Client: The target is a C_GCAxxG_C_C family protein with this sequence: MSRVQDAVGIFEQGFSCSQAVLTAFSESLGLDREKALKISQPFGGGMASLGMTCGAVTGAMLAIGLKYGRTRPEDEEAKQKTYRLVRELLRRFEGRHGSVVCRDLIGVDLSAPDGHKLGAERGVFVNLCPGFVADAAQILEEIL

The starting design is a 75-residue minibinder: QVSAEQEARPELEAAVRNLQFRKENYKNSDDPEIQATLAEFARLYRSGELDAERGRRLLRRFIRAMRADEARRRQ

In silico complex, binder last:
Amino acid sequence: MSRVQDAVGIFEQGFSCSQAVLTAFSESLGLDREKALKISQPFGGGMASLGMTCGAVTGAMLAIGLKYGRTRPEDEEAKQKTYRLVRELLRRFEGRHGSVVCRDLIGVDLSAPDGHKLGAERGVFVNLCPGFVADAAQILEEIL
Amino acid sequence: QVSAEQEARPELEAAVRNLQFRKENYKNSDDPEIQATLAEFARLYRSGELDAERGRRLLRRFIRAMRADEARRRQ
């Protein structure tokens, strides 16, 4: 079973894009499911439903950090590697979807009073967001 | 690193999926730039002329038009 299918499945259970992408990779990287779900949850809806950076992208950034992140401030090699991988993720994701910003991607302001209801009525969470989750996970599989 | 050629197919597939969804969700929009963008997408898709570069341009054009329409509605 691919991690792409795992990520989409987690999203379809009702977890945020960020939870779906991180959690599909996290146990193989040494972070248990519960902690992965907790630390990624704030990035949902483009950072606390503010419609900023897409949760699929921030969840992928967390996975990159989990595998390659520096743990000492002098480790320049780890810093540069993680930044290079994040830039590649962003380049490829933006190339596919035209933006990395949730509000651009779905056309709905989730921070507005009825934003989640409007998003559901337009079908964005069923018809668009699984593709963002799938593509972030697929890119992550290729760069990790 | 994945090359631009290797990304062309997934970029085209993503653009088609995205623009088909937006065509359905904005079919009744009265914004002329949104409608022009979707009409151009439909034309290129039907003729087989749509490629990754044109798909990216149409998607970015759509996003720009969508955000401009939102800004006008908030004024």

Where do they meet?

Consultant: The site is mostly helical. Binder helix 1 runs past target Arg92 and Arg96 toward Asn127 and Leu128. Binder helix 3 covers target Gly95, His97 and Gly98, and forms salt bridges with Glu94, Arg103, Asp104 and Asp109. Every residue we discuss numbered above 75 is the target's, and the rest are the binder's. All structures and binding effects here are computed rather than measured, so they may be mistaken.

Client: The first round is R56Q, in helix 3. What happens?

Consultant: It is predicted to impair binding. Arg56 rests against target Gly95, and with glutamine the binder has no reliable placement. Glycine leaves the target's backbone exposed, and the longer arginine may cover it better, though the lost charge could also matter.

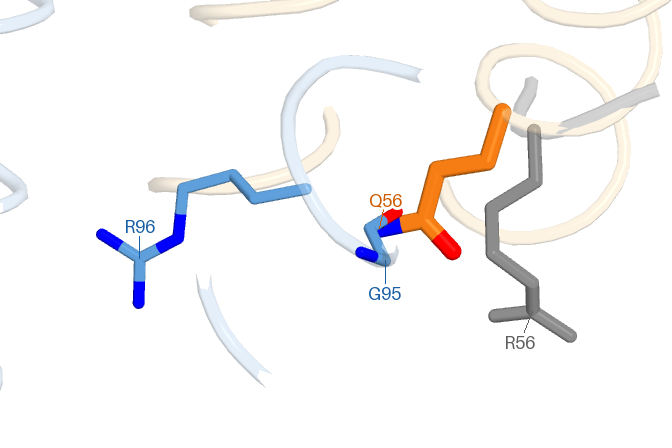
R56Q near target Gly95 and Arg96, with the old side chain gray, the new one orange and target residues blue. The close-ups each come from a single predicted structure, whose polar contacts are dashed; only those that persist from model to model count as bonds in the text.

Client: What about E7L and A14N in helix 1, with L59V in helix 3?

Consultant: Predicted binding is reduced. Leucine cannot keep Glu7's salt bridges to target Arg92 and Arg96. Asn14 leaves Arg96, where alanine sat, and the shorter Val59 only grazes His97. The binder shifts and gains contacts, including a hydrogen bond from Glu11 to target Gln138, but these apparently do not compensate.

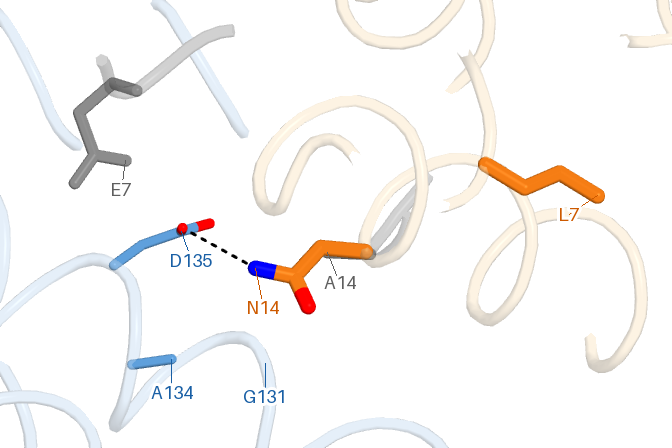
A14N and E7L with target Gly131, Ala134 and Asp135, the old binder laid onto the new pose.

Client: And A14M alone?

Consultant: That scores far below the baseline, which is still the starting design. Ala14 lies against target Arg96, and the methionine variant finds no convincing pose. The likely reason is that this spot has room only for a small side chain.

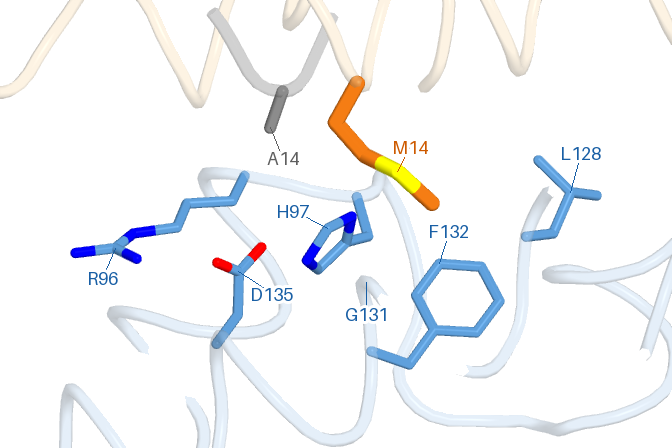
A14M among target Arg96, His97, Leu128 and Phe132.

Client: How about N18Y in helix 1, with I63N and E70S in helix 3?

Consultant: Predicted binding falls sharply, and the pose becomes uncertain. Asn18 only brushed target Leu128 and its neighbors, while Ile63 covered Gly98 and Asp104, and Glu70 paired with Arg103. Added bulk, lost nonpolar packing or the missing charge could each be responsible.

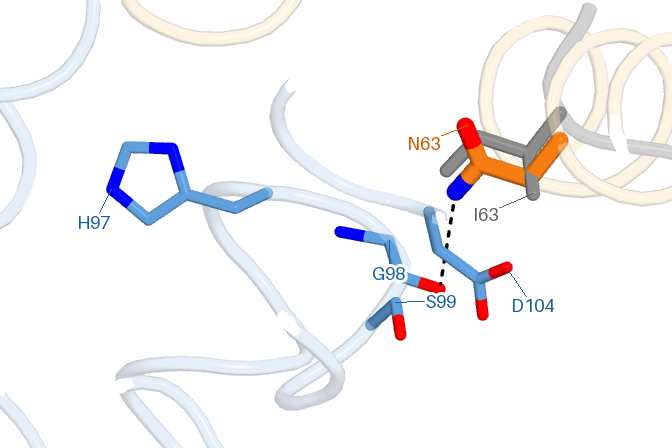
I63N beside target His97, Gly98, Ser99 and Asp104.

Client: What do Q1H, Y26W and R67Y do?

Consultant: They are predicted to weaken binding. Gln1, in the opening loop, touched target Glu88; Tyr26, in helix 1, skimmed Gly107 and Arg122; and Arg67, in helix 3, formed a salt bridge with Asp104. Losing that bridge is a plausible cost, but the new contacts cannot be assigned reliably.

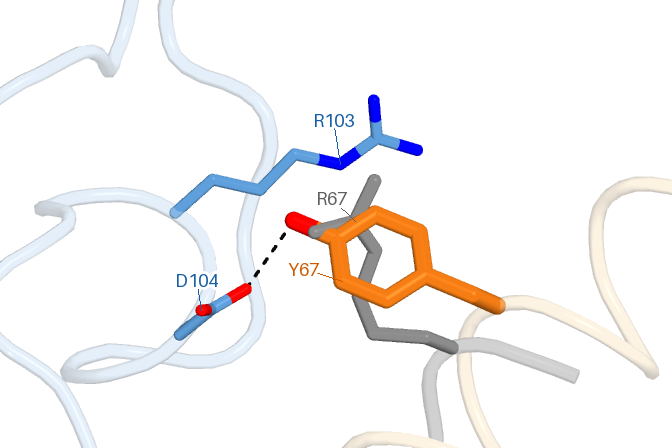
R67Y beside target Arg103 and Asp104.

Client: What does P10R do in helix 1?

Consultant: It is predicted to improve binding and becomes the baseline. Proline simply leaned on target Arg96. Arginine keeps that contact, hydrogen-bonds to Gln138 and forms a salt bridge with Glu142. These gains seem to outweigh the like charge of Arg96 and binder Val2's lost contacts with target Arg91 and Arg92. Removing a proline may also steady the helix.

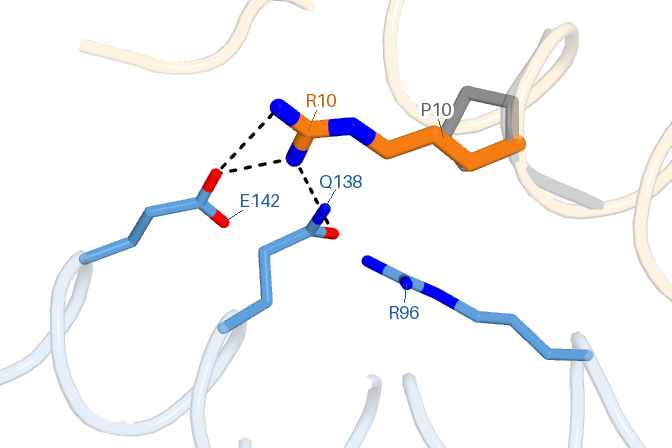
P10R with target Arg96, Gln138 and Glu142.

Client: On that baseline, what about R22K, I63L and R67N?

Consultant: The variant is predicted to bind more weakly. In helix 1, Lys22 loses arginine's hydrogen bonds to the backbone of target Asp104 and Leu105. Leu63 still covers Gly98 but no longer Asp104, and Asn67 trades the Asp104 salt bridge for a backbone hydrogen bond. Even similar side chains need not make the same contacts.

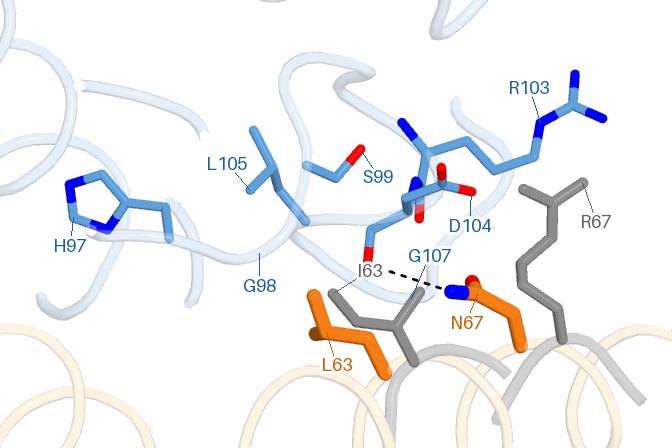
I63L and R67N near target Gly98, Arg103 and Asp104.

Client: And V2P in the opening loop, with E13A and N25Q in helix 1?

Consultant: Predicted binding is improved, and all three carry forward. Pro2 keeps valine's contact with target Glu142 and adds Arg92. Position 13 makes no lasting contact either way, Gln25 gives up a hydrogen bond to the Arg122 backbone, and binder Phe21 loses Val124. Proline may help by stiffening the loop, but no substitution can be credited alone.

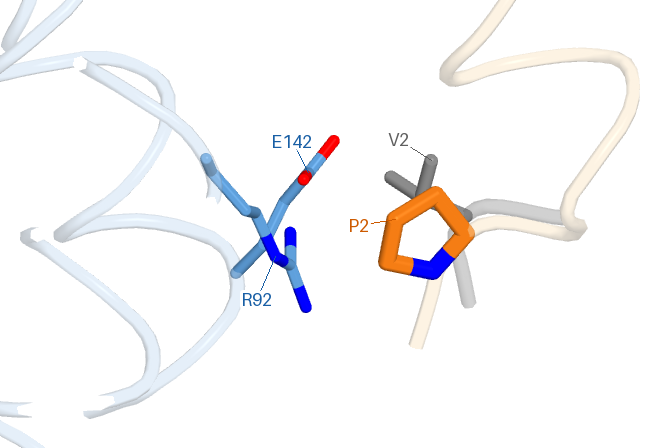
V2P with target Arg92 and Glu142.

Client: What comes of N18Y, I63K and R67E?

Consultant: They are predicted to be very damaging, leaving no dependable pose. Tyrosine adds bulk where Asn18 grazed target Leu128, lysine puts a charge where Ile63 covered Gly98, and glutamate replaces the positive partner of Asp104 with a negative one. Crowding and repulsion are both plausible.

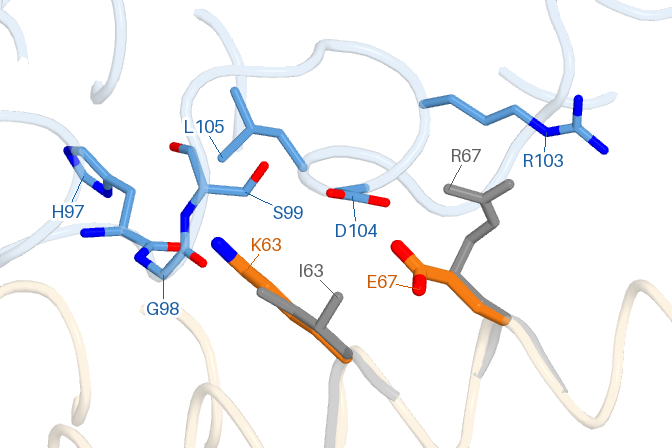
I63K and R67E near target Gly98, Arg103 and Asp104, the variant laid onto the earlier pose.

Client: How does a round of P2I, R60K and E70F fare?

Consultant: It scores below the baseline. Ile2 keeps target Glu142 but loses Arg92. In helix 3, Lys60 preserves the salt bridge to Glu94, whereas Phe70 gives up the one to Arg103 and hardly reaches Gly107 and Asp109. That points toward positions 2 and 70 without separating them.

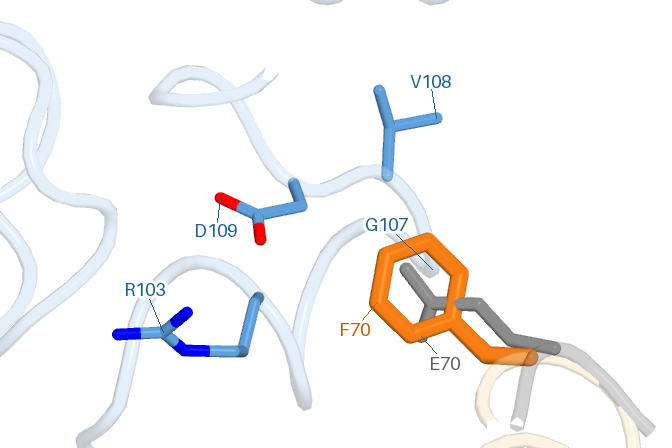
E70F near target Arg103, Gly107 and Asp109.

Client: What about Q1R, Q25F and, in helix 3, M66H?

Consultant: Predicted binding is greatly reduced. Arg1 loses glutamine's hydrogen bond to target Arg92, and binder Pro2 and Glu7 stop packing there too, perhaps because the two arginines repel. His66 keeps Gly107 but loses methionine's contact with Asp104. Phe25 settles against Arg122, yet this and other gains appear insufficient.

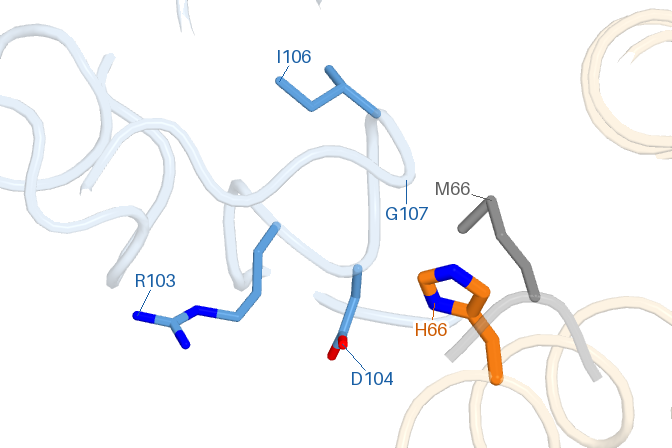
M66H near target Arg103, Asp104, Ile106 and Gly107.

Client: And Q1L, F21S and R22S?

Consultant: These are predicted to impair binding severely, and the binder's position is unresolved. Phe21, in helix 1, lay against target Asn127 and Leu128, while Arg22 hydrogen-bonded to the backbone of Leu105 and Ile106. Serine is probably too short for either job, and leucine cannot make Gln1's hydrogen bond to Arg92.

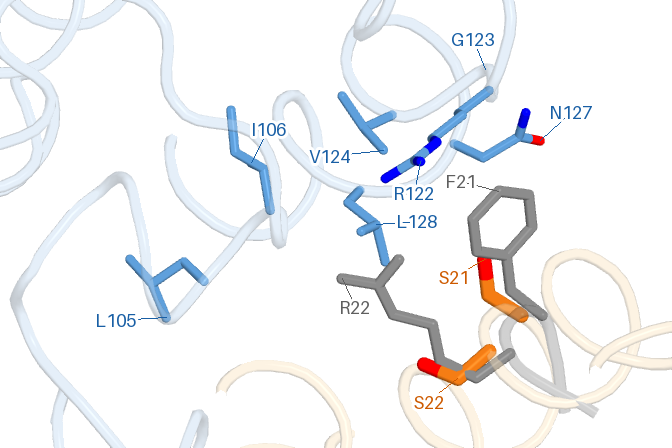
F21S and R22S near target Leu105, Ile106, Asn127 and Leu128, the variant laid onto the earlier pose.

Client: What happens with P2K, Y26N and R67Y?

Consultant: The combination scores far below the baseline. Lys2 loses proline's contacts with target Arg92 and Glu142, and Asn26 loses a faint touch on Arg122. Tyr67 still lies against Arg103 and Asp104, with a hydrogen bond replacing the salt bridge. The released loop and the lost charge pair may both contribute.

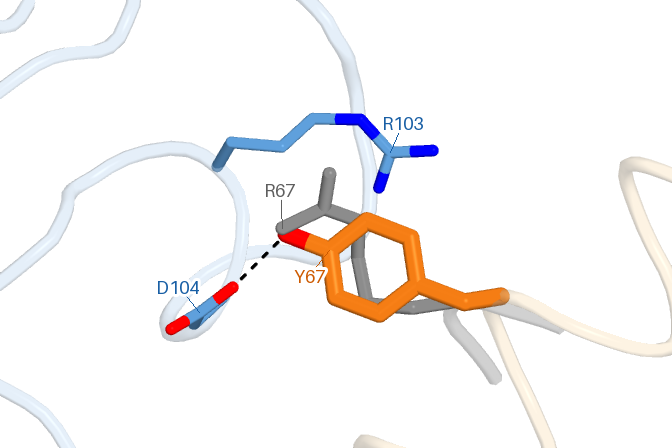
R67Y with target Arg103 and Asp104.

Client: How about R10Y, F21Y and R22Y, all in helix 1?

Consultant: This design is predicted to bind more tightly and becomes the baseline. Tyr10 stays against target Arg96 and Gln138, giving up the Glu142 salt bridge but removing a positive charge near Arg92 and Arg96. Tyr21 keeps the ring on Asn127 and Leu128 and adds a hydrogen bond to the Arg122 backbone. Tyr22 retains the backbone bond to Leu105, though not to Ile106. Elsewhere, binder Asn18 gains a hydrogen bond to His97, and Gln25 packs against Arg122. Tyrosine's ring and hydroxyl probably suit this mix of arginines and exposed backbone, but the credit belongs to the group.

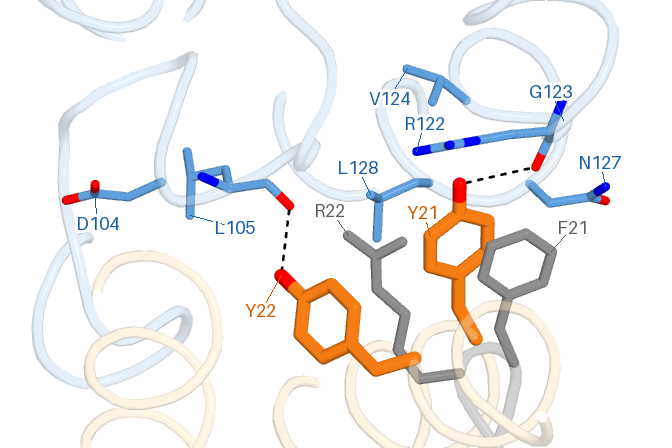
F21Y and R22Y near target Leu105, Arg122, Asn127 and Leu128.

Client: From there, what do A14E, M66N and R67Y do?

Consultant: They are predicted to be highly damaging, with no trustworthy pose. Glutamate might seem a good partner for target Arg96, but it may not fit where alanine does. The round also replaces Met66, which covered Asp104 and Gly107, and removes Arg67's salt bridge, so the cause is unclear.

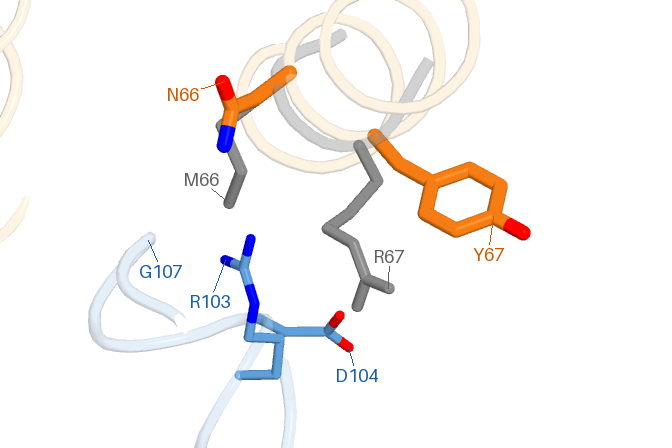
R67Y and M66N near target Arg103, Asp104 and Gly107, the variant laid onto the earlier pose.

Client: And Q1N, N18S and Y21F?

Consultant: Predicted binding is reduced. Position 1 has little contact before or after. Ser18 loses the hydrogen bond to target His97, and Phe21 loses the one to the Arg122 backbone despite packing more broadly. Binder Arg17's salt bridge to Asp135 also goes. Extra packing seems a poor exchange for these polar links.

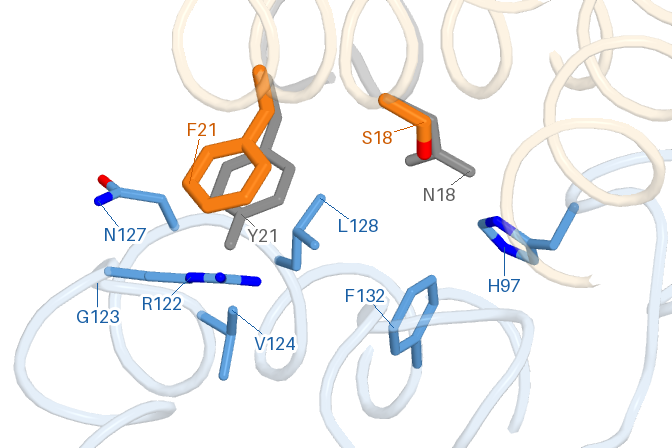
Y21F and N18S near target His97, Arg122, Asn127 and Leu128.

Client: What about Q25E, R56D and R67I?

Consultant: That variant is predicted to bind much more weakly and cannot be placed with confidence. Gln25 hydrogen-bonded to the target's Arg122 backbone, Arg56 covered Gly95, and Arg67 paired with Asp104. Making helix 3 more negative probably suits it poorly to target Glu94 and Asp104.

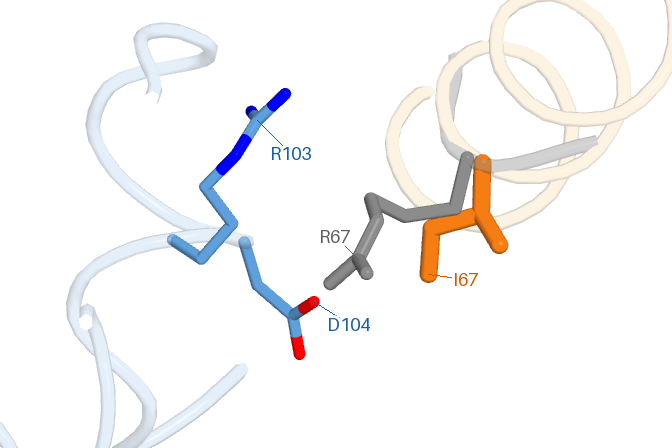
R67I beside target Arg103 and Asp104, the variant laid onto the earlier pose.

Client: How do E7K, R17H and I63R fare?

Consultant: They score far below the baseline, with no clear pose. In helix 1, Lys7 reverses the charge that paired with target Arg96, and histidine is shorter and mostly neutral where Arg17 reached Asp135. Arg63 brings a long, charged chain to isoleucine's place over Gly98. Any of these could hurt.

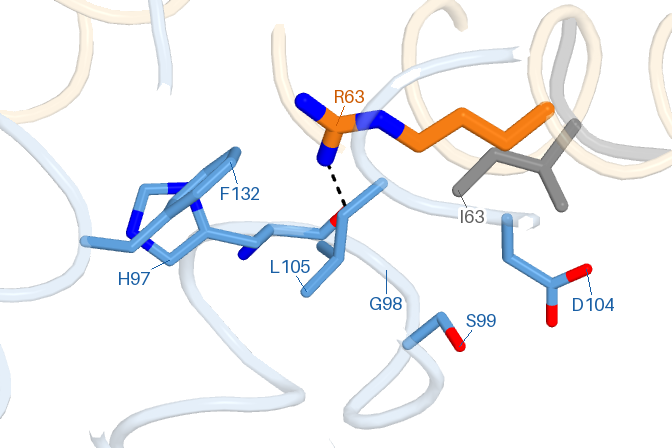
I63R near target His97, Gly98, Asp104 and Leu105.

Client: And R74S, in helix 3?

Consultant: Predicted binding is essentially unchanged, so the baseline keeps arginine. Arg74 sat near the like charge of target Arg103, and serine makes no lasting contact. The position appears to contribute little.

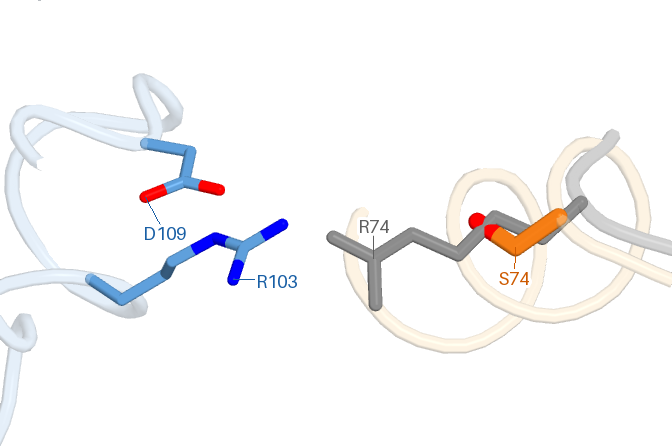
R74S near target Arg103 and Asp109.

Client: Which design comes out best overall?

Consultant: The one carrying V2P, P10Y, E13A, F21Y, R22Y and N25Q. It scores far above the start, and its interface is predicted with confidence. Its sequence is: QPSAEQEARYELAAAVRNLQYYKEQYKNSDDPEIQATLAEFARLYRSGELDAERGRRLLRRFIRAMRADEARRRQ

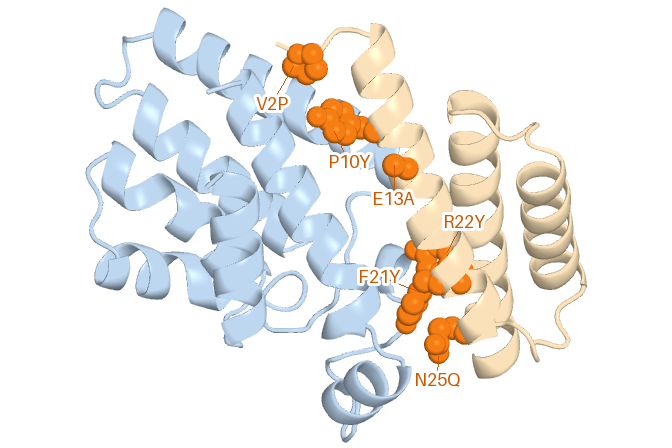
The final complex, with the target pale blue, the binder pale orange and side chains that differ from the start as orange spheres.

Client: So what does this target want from a binder?

Consultant: On binder helix 1, the predictions favor side chains that can both pack and hydrogen-bond: Tyr10 against target Arg96 and Gln138, Tyr21 on Asn127 and Leu128 while reaching the Arg122 backbone, and Tyr22 at the Leu105 backbone. They also favor a small Ala14, Asn18 for target His97, and proline at position 2 in the loop.

On helix 3, they favor nonpolar Leu59, Ile63 and Met66 over target His97, Gly98 and Gly107, with Arg56 over Gly95. Matched charges complete the interface: binder Glu7 and Glu70 face target Arg96 and Arg103, while binder Arg17, Arg60 and Arg67 face Asp135, Glu94 and Asp104.

The predictions argue against enlarging position 14, shrinking 21 and 22, putting polar or charged residues at 63, and removing or reversing those matched charges. Most of these preferences come from grouped substitutions, so the evidence for individual positions is clearest at 14 and 56, and for replacing the proline at 10.